# Editing a nanobody against a carrier domain-containing protein

The target is a carrier domain-containing protein from Actinomycetes.

Target sequence: MSDTKTTLAQLISTVTDLPPEQITDERRFDELDNWTSHTALRLFTALEDRFAIRLDLKTYFQTPTVAALADLIATARPASLPRLR

Starting nanobody, numbered sequentially along the chain: QVQLQESGGGLVQAGGSLRLSCAASGFISSINIMGWYRQAPGKEREFVAAISRRGITVYADSVKGRFTISRDNAKNTVYLQMNSLKPEDTAVYYCAAVTIFRGEEDDYWGQGTQVTVSS

Predicted starting complex, target first:
């Protein structure tokens, strides 16, 4: 859903204080102004909270672009619960 | 309010080991990530290691393979085991706690503990 990428851009904007329009899919985190390891940790906590997900911190730190992070979030979100028998 | 207290710093010869501790108190249920940063004289504070609530760890490249961060959730304490220490590891080491970020500055820092590695 495109709302994952929209929500992600808003969260990145919030932690970096950059306009959301600068937060494009192909944007690399190492090219963002104000991106530090600490800012990355703040975003990590916001992502787990907003999306109600569990992320692997190591995989997260190695994720280079906004698009790749959106994919990581999509993979981490739970599927519909199967019906119990 | 979260309070952080570091301990375990000191003087050690190159090749030696130290174990730092950081005990958290106060509203600790809000803490999501704990970590270590360090600052050498005349340099900017740099990231060393972090550990998530669930125990997943990340390290700066300069310490990977030598330092190990761990967490005792029952004691609300984070440890940094530092092995194979080098003179360039000399710094004040700060513990940090990162709470759930919602647009407010809710990060907490300890007062720091000195680590000095002699050659």
């Amino acid at each position: 859903m495109s709302d994952t990428k929209t929500t992600l851009a808003q969260l990145i904007s919030t932690v970096t204080d950059l306009p959301p329009e600068q937060i494009t899919d192909e944007r690399r985190f190492d090219e963002l102004d104000n991106w530090t390891s600490h800012t990355a940790l703040r975003l990590f906590t916001a992502l787990e909270d907003r999306f109600a997900i569990r992320l692997d911190l190591k995989t997260y730190f190695q994720t280079p672009t906004v698009a790749a992070l959106a994919d990581l979030i999509a993979t981490a979100r739970p599927a519909s619960l199967p019906r119990l028998r | 309010q979260v309070q952080l207290q570091e301990s375990g710093g000191g003087l050690v010869q190159a090749g030696g080991s130290l174990r730092l501790s950081c005990a958290a108190s106060g509203f600790i249920s809000s803490i999501n990530i704990m970590g270590w940063y360090r600052q050498a004289p005349g340099k900017e504070r740099e990231f060393v290691a972090a550990i998530s609530r669930r125990g997943i760890t990340v390290y700066a490249d300069s310490v990977k393979g030598r330092f190990t961060i761990s967490r005792d959730n029952a004691k609300n304490t984070v440890y940094l085991q530092m092995n194979s220490l080098k003179p360039e590891d000399t710094a004040v080491y700060y513990c940090a706690a990162v709470t759930i970020f919602r647009g407010e500055e809710d990060d907490y820092w300890g007062q720091g503990t000195q680590v000095t590695v002699s050659s």

Every structure and binding outcome described here is computed rather than measured.

Trial 1. R102Y replaces an arginine in the nanobody's CDR3 loop that forms a salt bridge with target D49. Predicted affinity is about the same, so the starting design remains the current lead. The tyrosine rests against target L11 and A46 and makes a backbone hydrogen bond to target R42, while several neighboring contacts shift. The new interactions may roughly repay the loss of the salt bridge.

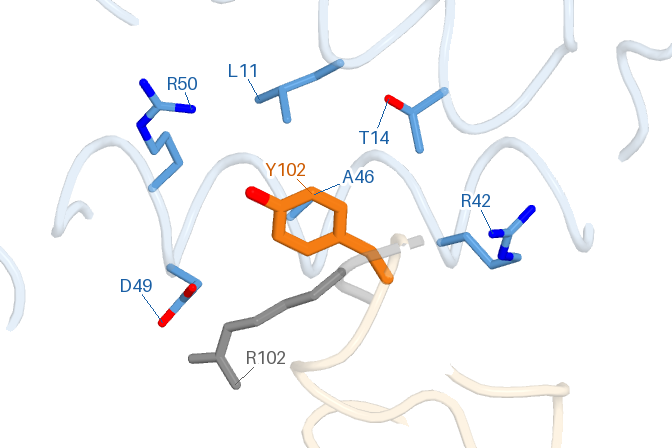
R102Y near target L11, R42, A46 and D49, with the old side chain in gray, the new one in orange and target residues in blue. These views use one predicted model apiece and draw its polar contacts as dashes; only those that persist from model to model count as bonds in the text.

Trial 2. S52R puts a long, positively charged side chain in CDR2, where the serine just grazes target L57. The variant underperforms badly in silico and is dropped. The calculation cannot place it reliably on the target, so there are no new contacts to read. A plausible reason is that arginine needs more room than this spot offers.

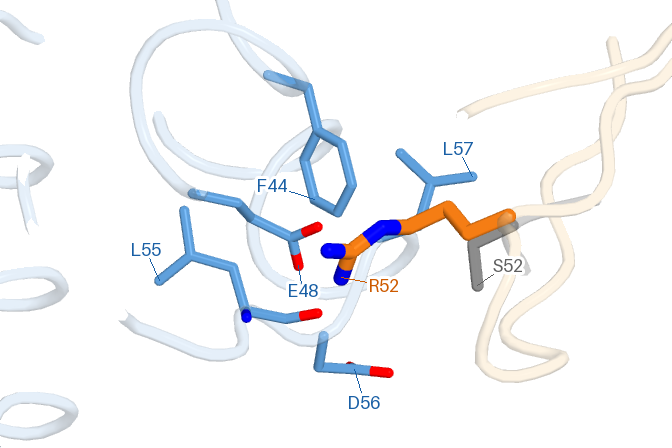
S52R laid onto the current lead's pose, with target F44, E48, L55 and L57.

Trial 3. F101Y adds a hydroxyl to a CDR3 ring that lies against target T14, V15 and R42, at a position with a backbone hydrogen bond to target T45. The modelled interface is about as good as before, and the edit is not kept. Tyrosine reproduces the contacts of phenylalanine, which suggests that the shared ring and backbone do the work. Contacts gained elsewhere bring no clear benefit.

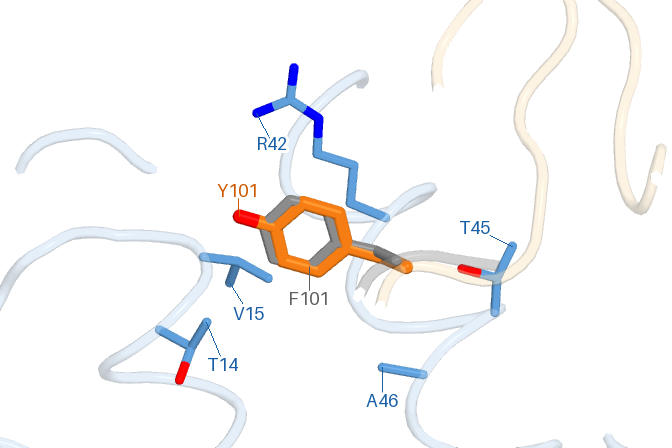
F101Y beside target T14, V15, R42 and T45.

Trial 4. A50R changes a small CDR2 residue that sits against L41 on a target helix. Predicted affinity falls steeply, and the current lead keeps its alanine. No dependable bound arrangement emerges. If a methyl group already reaches the target's leucine, an arginine probably crowds the site and brings a charge against a nonpolar surface.

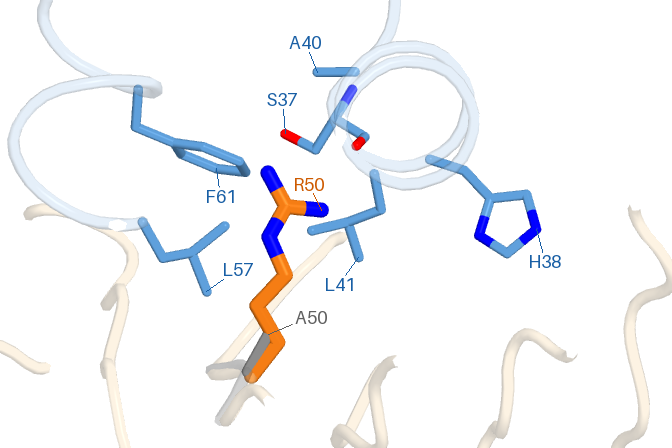
A50R superimposed on the current lead's pose, near target S37, H38, L41 and F61.

Trial 5. T57L+T99F alters two nanobody loops: T57 in CDR2 brushes target K58, and T99 in CDR3 has a backbone hydrogen bond to target T45. The pair is strongly disfavored by the calculation, and neither edit is kept. The variant's position on the target is uncertain. Both edits trade a small polar residue for a larger hydrophobic one, which could disturb the shape of either loop, but their effects cannot be separated.

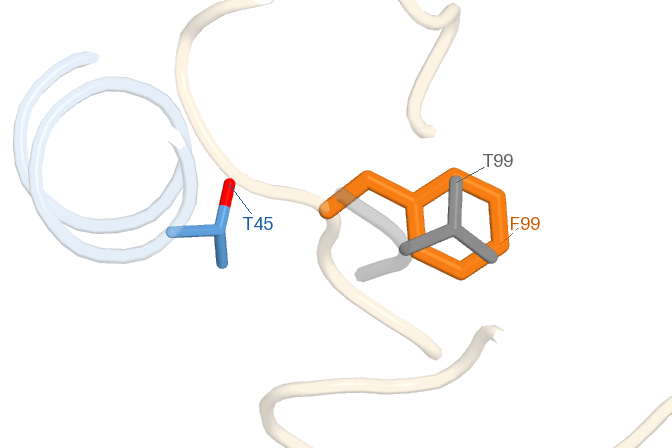
T99F laid onto the current lead's pose, next to target T45.

Trial 6. I33W enlarges a CDR1 residue that nestles among target L41, F44 and T45. The modelled interface deteriorates sharply, so I33 stays. With no trustworthy structure of the complex, the reason has to be inferred from the current lead. Isoleucine seems to fit this helix face closely, and the broad, rigid ring of tryptophan may hold the two proteins apart.

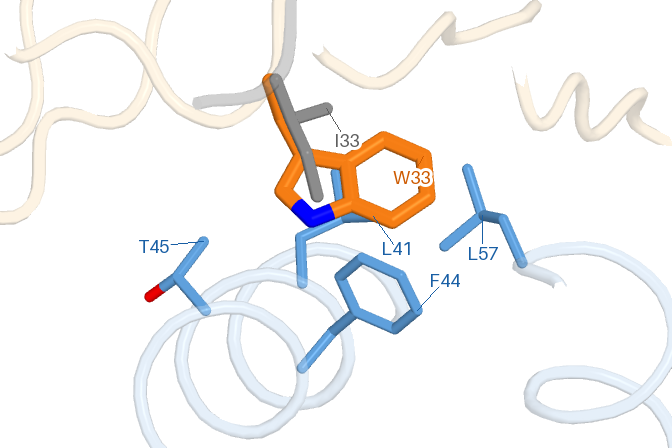
I33W overlaid on the current lead's pose, among target L41, F44, T45 and L57.

Trial 7. V58F+V98F turns two nanobody valines into phenylalanines. V58 in CDR2 touches target L57, K58 and F61, while V98 in CDR3 touches target L41 and R42. This variant underperforms by a wide margin in silico and is set aside. It settles into no convincing binding mode. Both valines already reach the target, so either ring might overfill its site, though the trial does not show which is responsible.

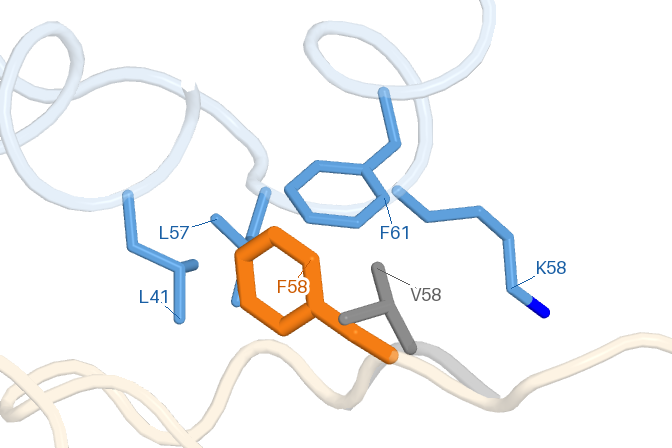
V58F placed on the current lead's pose, with target L41, L57, K58 and F61.

Trial 8. I56G removes a CDR2 side chain that leans on target L57. Predicted affinity rises, and the variant becomes the current lead. The glycine hardly reaches that leucine, and nanobody V58 loses its contact with target K58, so the contacts do not explain the gain. Glycine allows backbone angles that isoleucine cannot easily adopt, and it may let the loop sit with less strain.

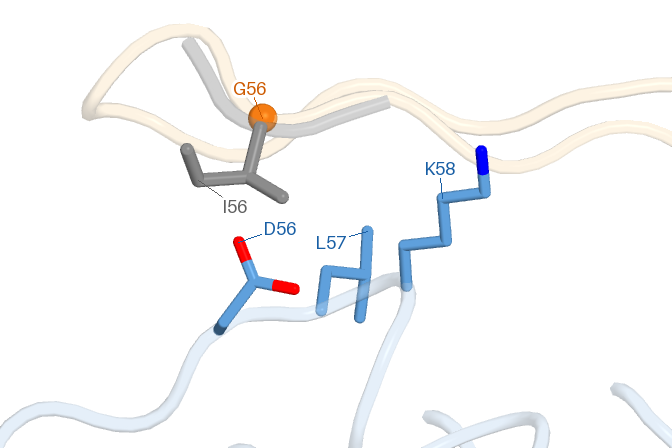
I56G alongside target D56, L57 and K58.

Trial 9. R54Y replaces a CDR2 arginine that forms a salt bridge with target E48, hydrogen bonds to the backbone of target L55 and lies against the target's own R54. The calculation has no real preference, and the current lead stands. Tyrosine gives up the polar interactions but stays in contact with target E48 and R54. Losing the attraction to the glutamate may be offset by no longer holding two positive charges close together.

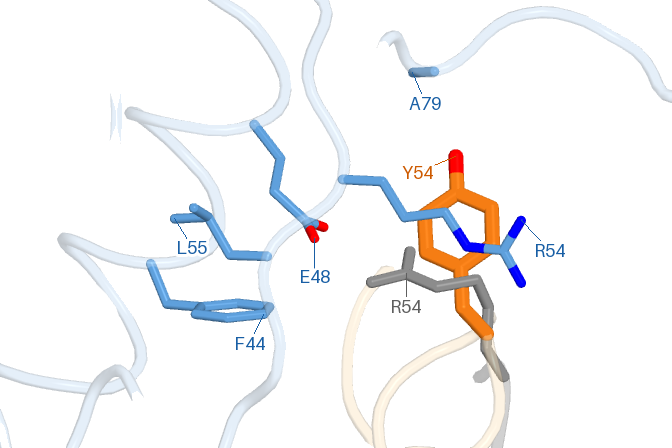
Nanobody edit R54Y with target F44, E48, R54 and L55.

Trial 10. S52Y+R54K changes the CDR2 serine at the edge of target L57, along with the arginine that engages target E48, R54 and L55. Predicted affinity falls a long way, and both edits are discarded. The model gives no reliable placement to inspect. Lysine keeps the positive charge, and arginine at nanobody position 52 also fares poorly, so the bulk of Y52 is the likelier cause, although it is not tested alone.

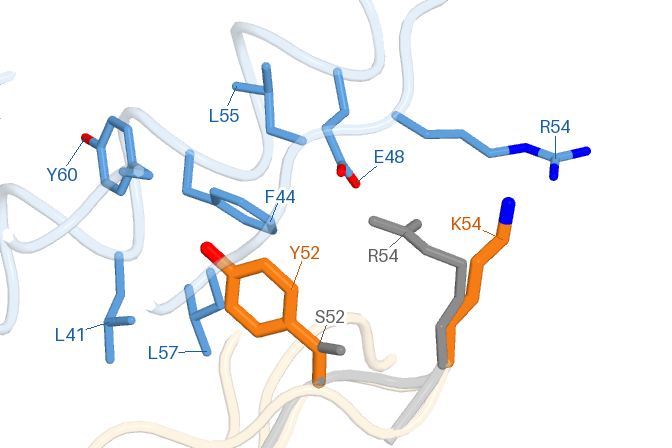
S52Y+R54K laid onto the current lead's pose, near target F44, E48, R54, L55 and L57.

Trial 11. A50Y puts an aromatic ring in place of the CDR2 alanine that meets target L41. The calculation strongly disfavors it, and the current lead is unchanged. The tyrosine hydrogen bonds to target S37 and touches target L41 and F61. Elsewhere, nanobody I33 and T99 lose their interactions with target T45 as other residues pick it up, and nanobody F101 parts from target T14. As with A50R, size is the likely problem: the ring seems to make its own contacts at the expense of the overall fit.

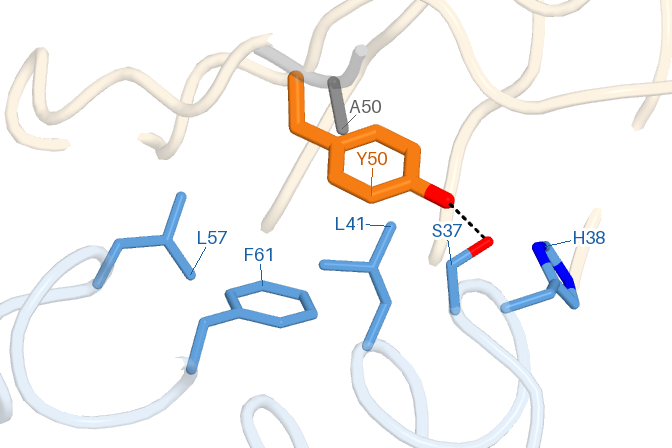
A50Y among target S37, H38, L41, L57 and F61.

Trial 12. S52N swaps the CDR2 serine that skims target L57 for a slightly longer amide. The variant outperforms the current lead in silico and takes its place, carrying I56G+S52N. Asparagine makes only glancing contact with target F44 and L57, too little to explain the result firmly. It may fill a small gap that cannot hold arginine or tyrosine.

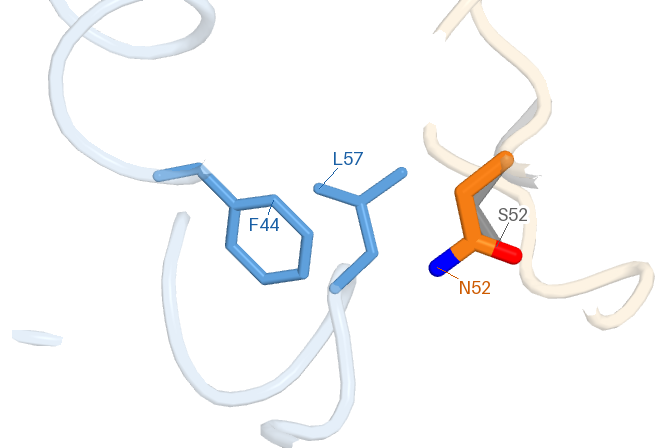
S52N next to target F44 and L57.

Trial 13. R102V+D107E edits two charged CDR3 residues. R102 pairs with target D49, while D107 forms a salt bridge with target R42 and sits against target H38, to which it hydrogen bonds. Predicted affinity holds roughly steady, and the pair is not carried forward. V102 touches target A46 and E107 keeps the interactions with target H38, but neither makes a salt bridge. Those bridges may contribute little, or rearranged contacts elsewhere may make up for them.

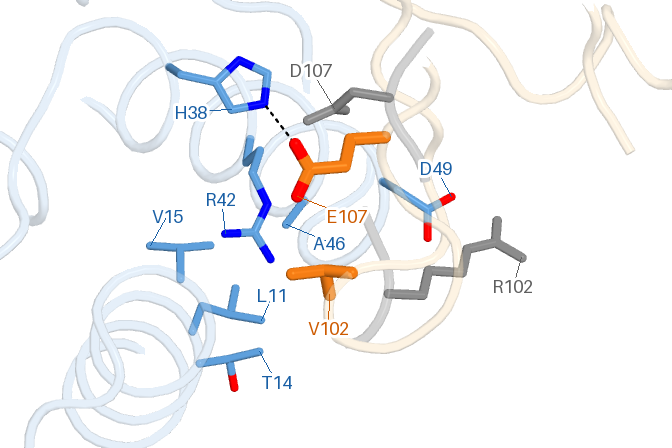
R102V+D107E with target H38, R42, A46 and D49.

Trial 14. R102H substitutes histidine for the CDR3 arginine paired with target D49. The variant performs on a par with the current lead in silico, so the arginine stays. Histidine only just reaches the aspartate, and nothing new appears in compensation. This suggests that the salt bridge is worth little, as is often true of charge pairs that water can reach.

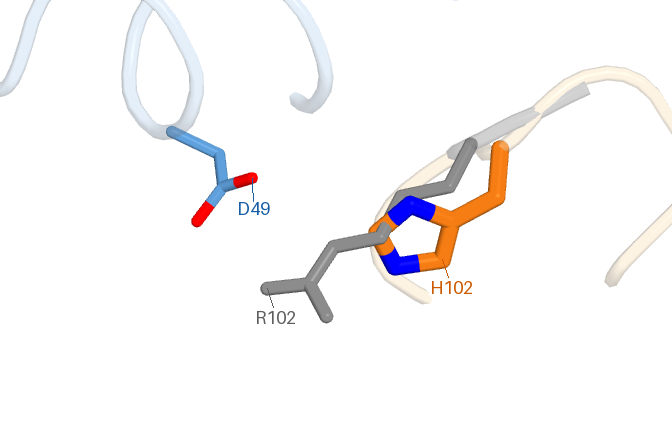
R102H beside target D49.

Trial 15. N52D+V98L gives a negative charge to the CDR2 residue that lightly touches target F44 and L57, and lengthens the CDR3 valine that meets target L41 and R42. The modelled interface improves, and both edits join I56G in the current lead. D52 now sits more firmly against target L57, while L98 keeps the valine's contacts and extends to target H38. A closer fit at either site could account for the gain, so neither edit can take the credit alone.

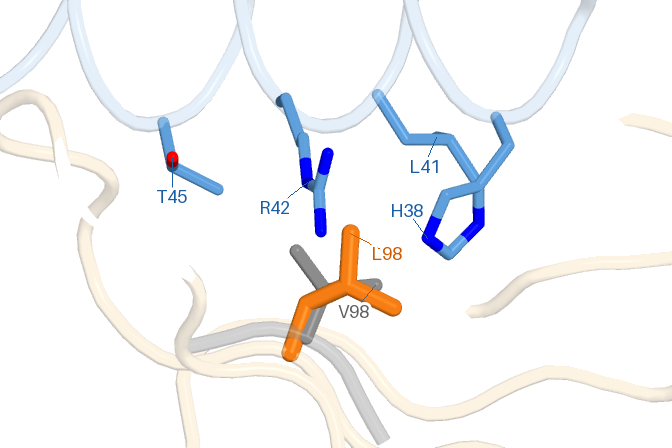
V98L with target H38, L41, R42 and T45.

Trial 16. F101Y returns on the updated current lead, where the CDR3 phenylalanine still contacts target T14, V15 and R42 and has its backbone hydrogen bond to target T45. Predicted affinity is essentially unchanged, and F101 is retained. Tyrosine again makes the same contacts, so the hydroxyl appears to be tolerated in both backgrounds without adding anything.

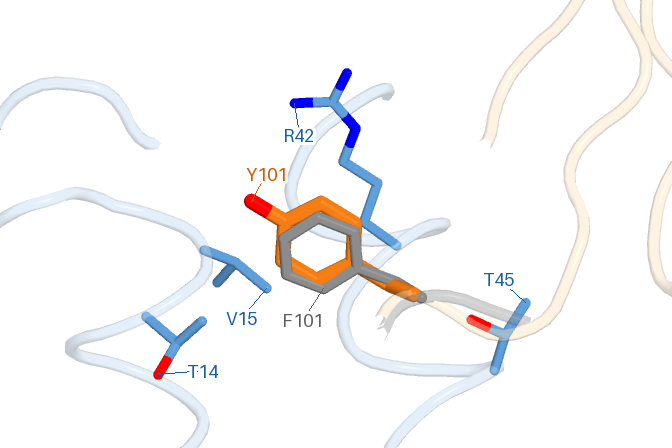
F101Y near target T14, V15, R42 and T45.

The best design overall comes from trial 15. It differs from the start by S52D+I56G+V98L, its predicted affinity is far higher, and its interface is modelled with confidence.

Final nanobody: QVQLQESGGGLVQAGGSLRLSCAASGFISSINIMGWYRQAPGKEREFVAAIDRRGGTVYADSVKGRFTISRDNAKNTVYLQMNSLKPEDTAVYYCAALTIFRGEEDDYWGQGTQVTVSS

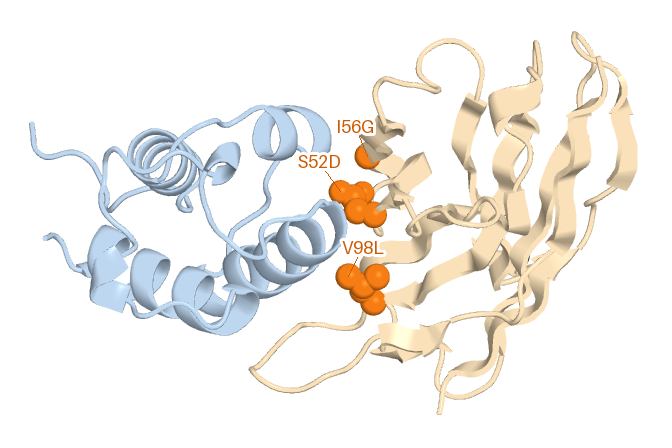
The whole final complex, with the target in pale blue, the nanobody in pale orange and the side chains that differ from the start as orange spheres.

The predictions favor a binder that covers the target's helical face around H38, L41, R42 and T45 with closely fitted hydrophobic side chains. On the nanobody, that means isoleucine at 33, a small alanine at 50 and a medium aliphatic residue such as leucine at 98, all meeting target L41. Position 101 offers an aromatic ring, either phenylalanine or tyrosine, to target T14, V15 and R42, and V58 covers target L57 and F61. Framework residues Y37 and W109 contact target H38, and F47 contacts target S37 and L41, although no trial tests them.

Next to target L57, the calculation prefers compact CDR2 residues: glycine at 56, and asparagine or aspartate at 52, the latter seen only together with V98L. The salt bridges look more negotiable, since variants that lose them at nanobody positions 54, 102 and 107 fare about equally well. Both acidic residues tried at 107 keep the hydrogen bond to target H38.

What the predictions most consistently disfavor is added bulk where the fit is already close. Arginine or tyrosine at nanobody position 50, arginine at 52 and tryptophan at 33 each lower predicted affinity sharply, as do the paired edits that bring aromatic rings to 52, to 99, or to 58 and 98.